The target is a nitroreductase from Actinomycetes. Its binding site spans helices, strands and loops, and mixes aromatic side chains with polar and charged groups.

Target sequence: MRQPGRVALGTHRNMPEDAPKATIRGDMAGEHMTQAEERKPGAGVLFGQEHVRRYLETGGEEGHDWQGTTVLILTTTGRKTGRKHSTPLIYQPYGDAYLVVASKGGSDTPPDWYLNLVANPEVEVQIKRDRFRARARTATPEEKPDMWRVMTRAWPAYDEYQRKTSREIPVVVLERI

Starting design, a 73-residue helical minibinder: ETISPKEFADIYFQVPTDEDNEDNFKFMKKLMKILIKSVSKKFRKKLLKTLKKVNNWKSLEKLFKKVVKAMSQ

The predicted pose of the binder on its target:
Amino acid sequence: MRQPGRVALGTHRNMPEDAPKATIRGDMAGEHMTQAEERKPGAGVLFGQEHVRRYLETGGEEGHDWQGTTVLILTTTGRKTGRKHSTPLIYQPYGDAYLVVASKGGSDTPPDWYLNLVANPEVEVQIKRDRFRARARTATPEEKPDMWRVMTRAWPAYDEYQRKTSREIPVVVLERI
Amino acid sequence: ETISPKEFADIYFQVPTDEDNEDNFKFMKKLMKILIKSVSKKFRKKLLKTLKKVNNWKSLEKLFKKVVKAMSQ
């Protein structure tokens, strides 16, 4: 009975029993002797609202180290609704700040979280168990080349995303306040 | 055009699934179709049939896990 698809996405638990026990076969739970890697569900890729939920519930023990890089949770205020929206984003430290990239995979339109923080630059950030307020700003043209290099070192695909669009993909600087 | 599972997941982060935005859902279904085309032909037809039935974010996420599993075979 796996189909209870609902559309009201955007809450961390708006889906009724979506437990297809997808990763049913033995390369998952049946191997108690082996450490965490064999206990991960079959896909091995945490993403989406499940990523946010696990991150928040575990203080980043699940979800911070992700796909060879590191992830923070950014919470912005919806520019149209005023509601809070949480998004897991690849980040890198940069001095006392943190960098994220508004790439949307090279889409010609920016991600909504970027538009939200342009409209309301006070955001919330969680890195592991550390939760703090930050002010978000777009990197200046003078800052961007070095910041972009830092981010592409962590996630080389950003260069490919930039080639897919004429939009200059912004780097966002998150500064504690 | 191709995408990897890691790239799909990264793009998925960028799309707000906590807003009722049918355009974002359609966008991610198109990317999922691209991802499925990287799976071997043996599994592709069944996965595309499943994608046609996907009508919510939760089932899209569930399909992603199936697609990644199929790619590892």

At the start, binder helix 1 supplies much of the interface. Its Y12 and F13 lie against target F47, D10 hydrogen-bonds to target W155 and Y161, and Q14 hydrogen-bonds to target W113. The following loop reaches target H85, and helix 4 also meets target F47. All structures and effects on binding are computed, not measured, and reflect how a structure prediction model judges the interface.

Round 1 introduces E7D, P16N and F64L, and predicted binding is essentially unchanged. In helix 1, D7 gains a hydrogen bond to target Y161 but stays near the like charge of target E160. Loop residue N16 adds a hydrogen bond to target H85, while L64 in helix 4 keeps target F47 and loses target V45. Binder T17 also loses its hydrogen bond to target Q49. Gains and losses may cancel, and the starting design remains the running best.

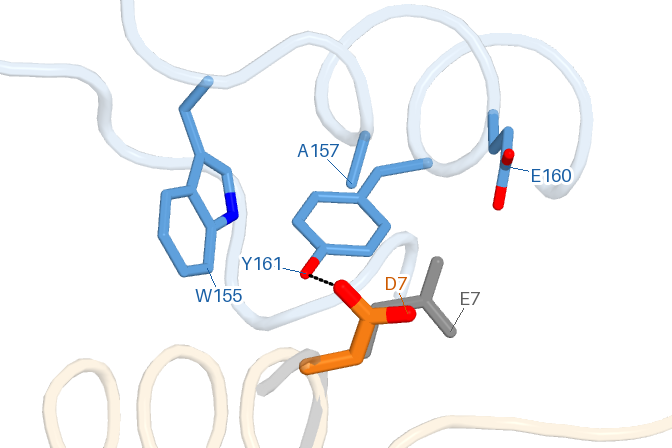
E7D near target W155, A157, E160 and Y161, with the old side chain gray, the new one orange and target residues blue. In every panel, a dashed line is a polar contact in that particular model; the description keeps to bonds found in a majority of the models.

In round 2, E7P and N24T are predicted to impair binding. The original E7 sits near target E160, and N24 in helix 2 only grazes target K104 and D112. The variant cannot be placed reliably. Proline lacks a backbone amide hydrogen and may distort helix 1, although its effect is not isolated.

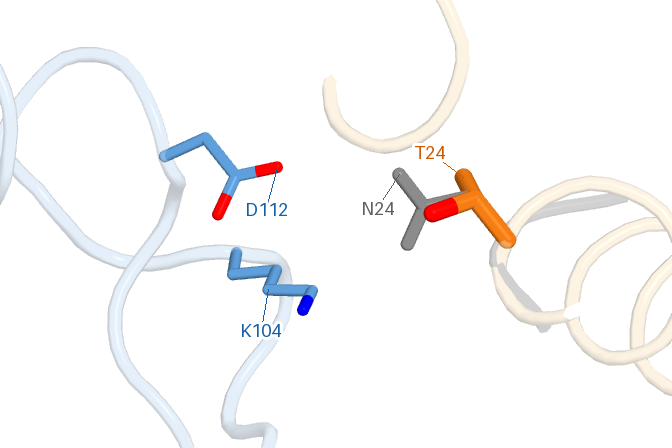
N24T overlaid on the earlier pose, beside target K104 and D112.

Round 3 pairs N56F with K58I and ranks lower than the running best. Neither loop residue N56 nor K58 in helix 4 touches the target consistently, and the variant's pose is uncertain, so contacts do not explain the decline.

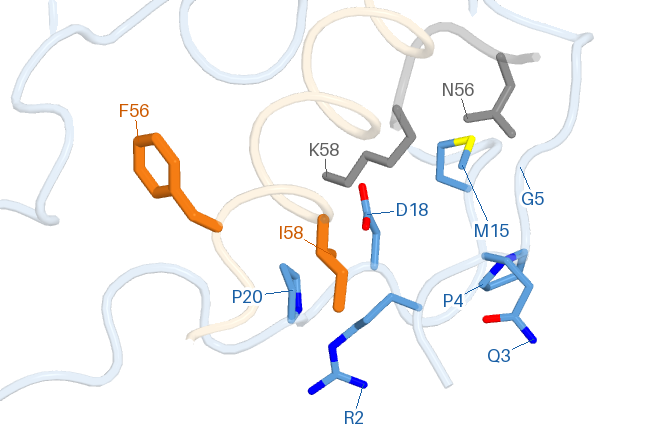
N56F and K58I overlaid on the earlier pose, with target Q3, M15, D18 and P20.

Round 4 combines E19N, N56L and W57I, which are predicted to diminish binding. Loop residue E19 originally hydrogen-bonds to target H85, whereas N56 and W57 have no stable partner on the target. No dependable pose emerges, and either a disturbed loop contact or a disturbed binder fold could be responsible.

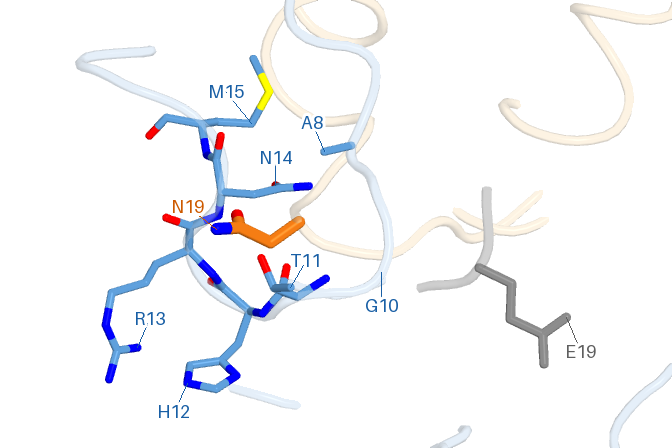
E19N overlaid on the earlier pose, with target T11, H12, R13 and N14.

With Q14W and F64I, round 5 ranks lower. Q14 ordinarily rests against target K104 and hydrogen-bonds to target W113, while F64 covers target V45 and F47. The new contacts are uncertain, but tryptophan may be too bulky here, and isoleucine may reach less far than phenylalanine.

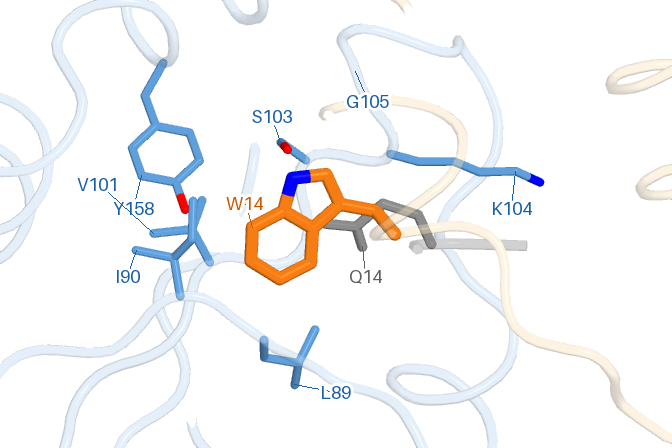
Q14W among target I90, V101, S103 and K104.

The round 6 substitutions, E7F and K62M, are predicted to impair binding. Phenylalanine removes the negative charge near target E160, and K62 in helix 4 has no lasting target contact to lose. Even so, the complex is not modelled with confidence, suggesting that relief of this repulsion is insufficient in this pairing.

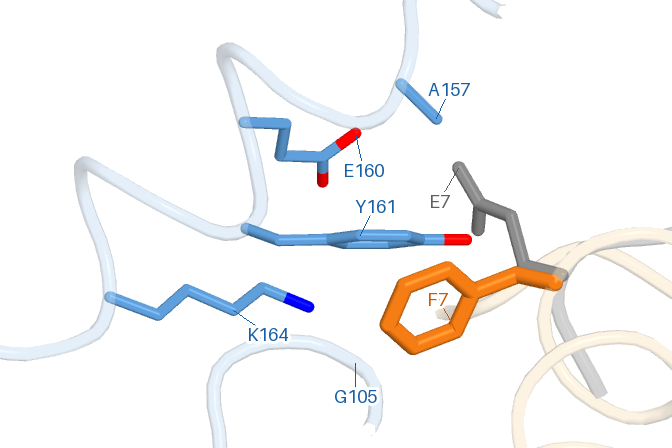
E7F overlaid on the earlier pose, near target A157, E160 and Y161.

Round 7 tests Q14Y and T17F, and the variant ranks lower. Aromatic rings replace the polar side chains that hydrogen-bond to target W113 and Q49, respectively, and no reliable arrangement results. As in round 5, position 14 may be intolerant of bulk, though neither round changes it alone.

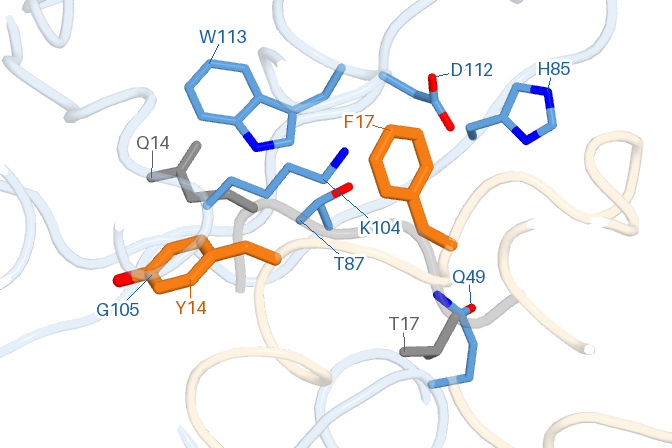
Q14Y and T17F with target Q49, H85, K104 and W113.

In round 8, E7R, N55Q and K69R are predicted to diminish binding. Arginine at position 7 could in principle attract target E160, but the pose is too uncertain to show this. Loop residue N55 and K69 in helix 4 have no regular target partners, leaving the result unexplained.

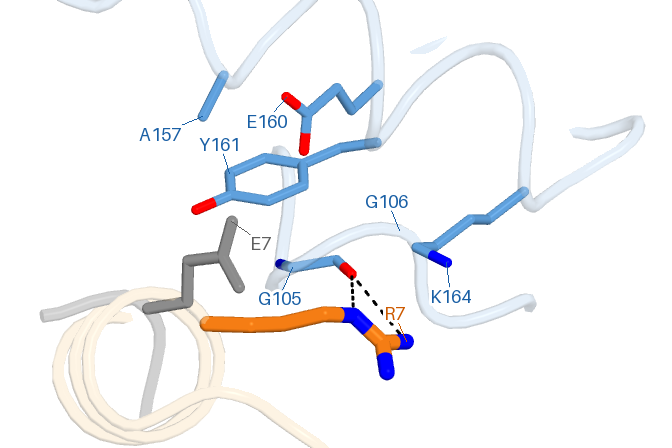
E7R near target A157, E160, Y161 and K164.

Round 9 brings A9L, D10F and E61L, and ranks below the starting design, which is still the running best. Originally, A9 fits against target W66, D10 bonds to target W155 and Y161, and E61 in helix 4 leans on target F47. The variant has no trustworthy placement. Larger hydrophobic groups may crowd this aromatic surface, and phenylalanine cannot reproduce the hydrogen bonds of aspartate.

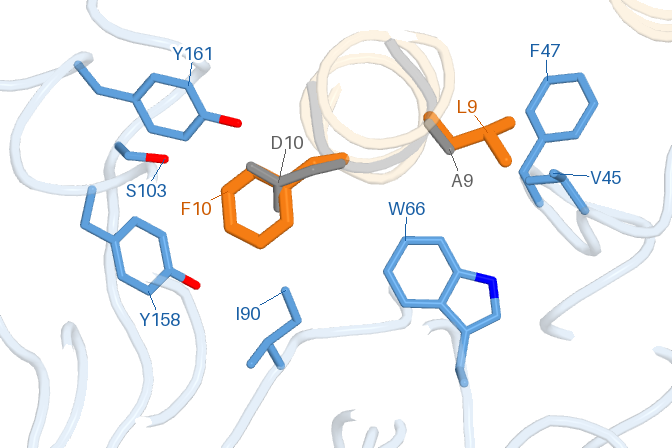
D10F and A9L overlaid on the earlier pose, with target F47, W66, I90 and Y161.

Round 10 makes P5V and F13M in helix 1, together predicted to boost binding greatly. V5 brushes target V45, where proline has no steady contact. M13 retains the contacts of F13 with target W66 and P88 but gives up target F47 and H51. The pose shifts, T17 loses its bond to target Q49, and E19 is no longer near the like-charged target D112. Flexible methionine may seat the helix better, or removing proline may steady it. Both substitutions are carried forward in the new running best.

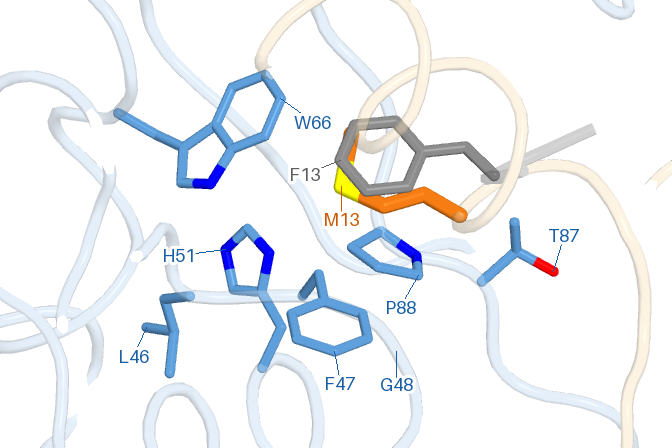
F13M among target F47, H51, W66 and P88.

Round 11 alters the loop after helix 1 with P16Y, T17G and E19D, and ranks far higher than the round 10 design. Whereas proline rests on target D112, Y16 lies against target N14, G48, Q49, V52 and P88, hydrogen-bonding to target N14 and, through its backbone, to target T87. G17 replaces a glancing threonine contact with a backbone hydrogen bond to target H85. D19 stays against that histidine and adds a salt bridge to target R83.

As the pose adjusts, binder F8 and A9 reach target F47 and D10 reaches target I90, although Q14 gives up a hydrogen bond to target S103. Tyrosine's ring and hydroxyl plausibly suit this mixed surface, and glycine may let the loop approach the target strand. Their separate contributions are unknown, and all three substitutions enter the running best.

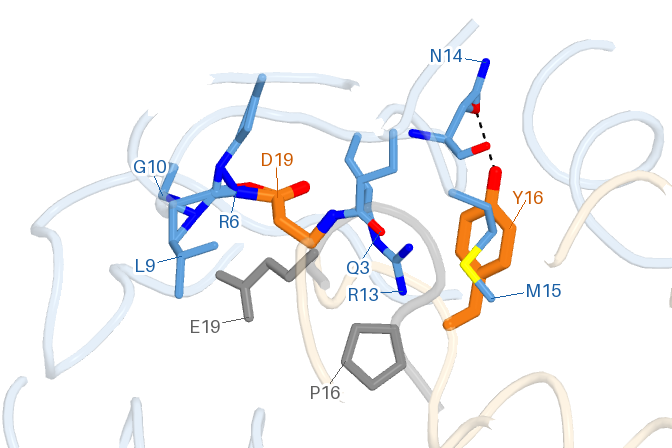
P16Y and E19D, with the old binder overlaid on the new pose, near target Q3, R6, R13 and N14.

In round 12, D10H and K65Y are predicted to impair binding severely. H10 preserves the hydrogen bonds to target W155 and Y161 and adds packing against target Y158 and Y161. In helix 4, Y65 trades lysine's salt bridge with target E50 for contact with target F47. The binder moves, and Q14 loses its bonds to the backbone of target V101 and S103. The added packing apparently fails to offset these polar losses.

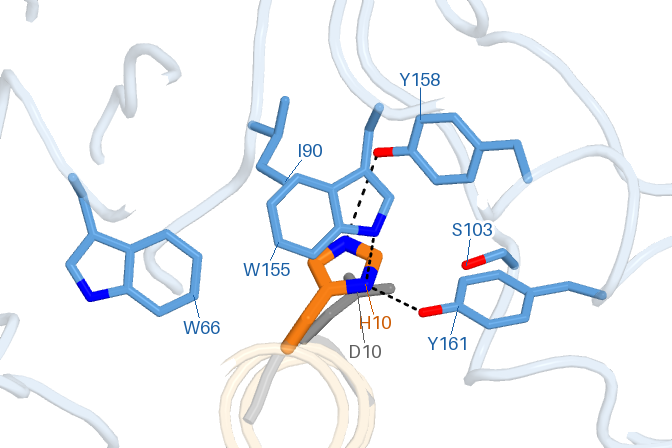
D10H among target I90, W155, Y158 and Y161.

Round 13 joins D10H to Q14D and S72Q, and ranks lower. H10 keeps its hydrogen bonds and spreads onto target W66, Y158 and Y161. The shorter D14 still bonds to target K104 and W113 but misses the backbone of target V101 and S103. Q72 in helix 4 newly skims target P41 and G42. In the shifted pose, F8 and A9 leave target F47 and M13 leaves target I90, suggesting a less snug helix 1.

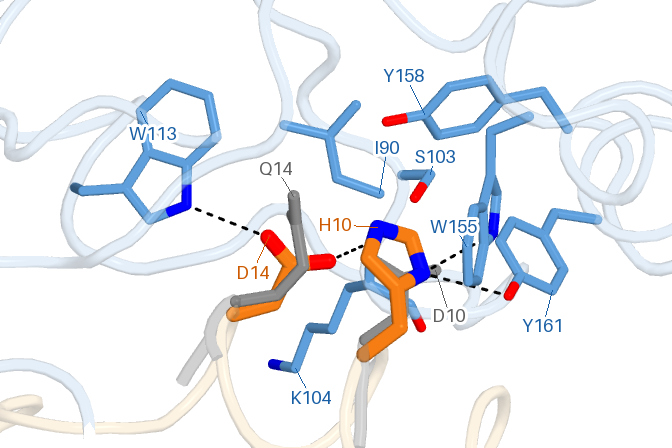
Q14D and D10H with target S103, K104, W113, W155 and Y161.

E7G and V15Q, in round 14, are predicted to diminish binding sharply. G7 escapes the repulsion from target E160 but loses glutamate's contact with target A157, while Q15 touches target K104 as valine does. The binder repositions, separating F8 and A9 from target F47 and D10 from target I90, despite a new bond from Q14 to target S103. Glycine may loosen helix 1, though V15Q could also contribute.

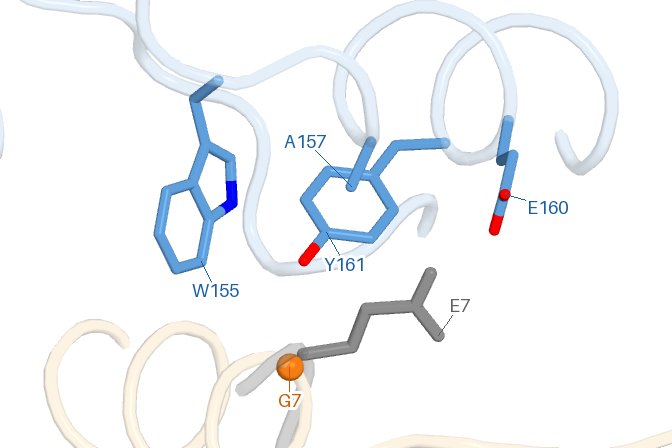
E7G near target W155, A157, E160 and Y161.

Round 15, with F8M and N55S, ranks far lower. M8 loses the contact that phenylalanine makes with target F47, and position 55 has no consistent target contact in either form. The accompanying shift removes packing by A9, M13 and Q14 on target F47, I90 and S103, respectively. Loss of the aromatic pairing is the likelier cause, but it is not tested alone.

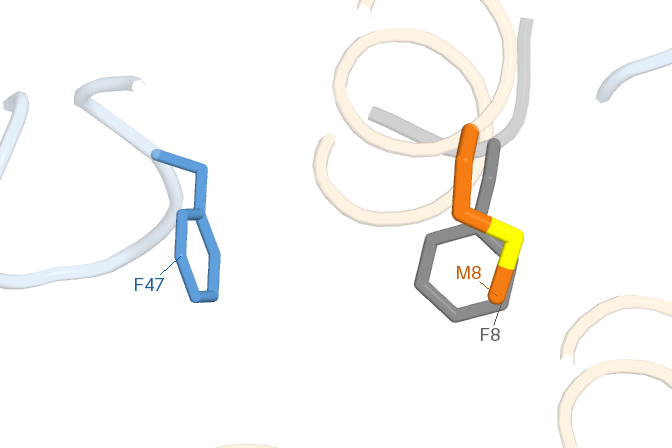
F8M beside target F47.

Round 16 combines D10H, K65Y and S72Q, and is predicted to impair binding greatly. H10 now bonds to target W155 and Y158 instead of W155 and Y161. Y65 again exchanges the salt bridge to target E50 for contact with target F47, and Q72 only grazes target E37. The pose changes, costing M13 its contact with target I90 and Q14 its backbone bond to target W113. Both K65Y variants fall steeply, which suggests that the salt bridge matters, although both also carry D10H.

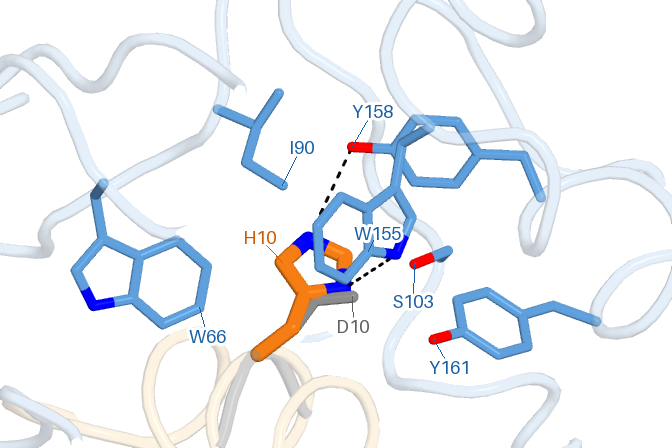
D10H, with the old binder overlaid on the new pose, among target W66, W155, Y158 and Y161.

The best design overall comes from round 11 and carries P5V, F13M, P16Y, T17G and E19D. It ranks far higher than the start, and its interface is predicted with confidence.

Final sequence: ETISVKEFADIYMQVYGDDDNEDNFKFMKKLMKILIKSVSKKFRKKLLKTLKKVNNWKSLEKLFKKVVKAMSQ

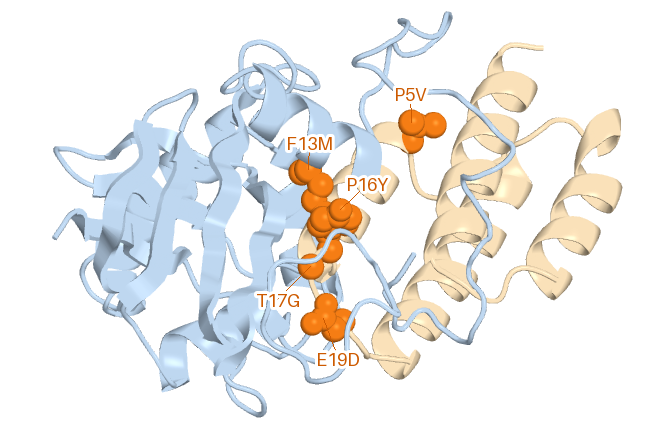
The final complex, with the target pale blue, the binder pale orange and side chains that differ from the start as orange spheres.

Against this target, the predictions favor a closely seated helix 1. Aromatic F8 and Y12 meet target F47, small A9 fits against target F47 and W66, and flexible, hydrophobic M13 covers target W66, P88 and I90. Polar side chains complete the fit: a compact aspartate at position 10 for target W155 and Y161, and a glutamine at position 14 long enough to reach the backbone of target V101, S103 and K104. In the loop, the favored combination is a hydrogen-bonding aromatic at 16, glycine at 17 and a short acid at 19 facing target R83. Helix 4 supports these with E61 and F64 on target F47 and a positive charge at 65 opposite target E50.

The predictions disfavor variants with rings at binder positions 10 or 14, a shortened side chain at 14, proline or glycine at 7, or loss of the F8 ring or K65 charge. Removing the acid at 7 brings no predicted gain in any combination tried, despite its proximity to target E160. Because every round changes several residues, these preferences are best supported as combinations, in which new packing leaves helix 1 and its polar anchors well seated.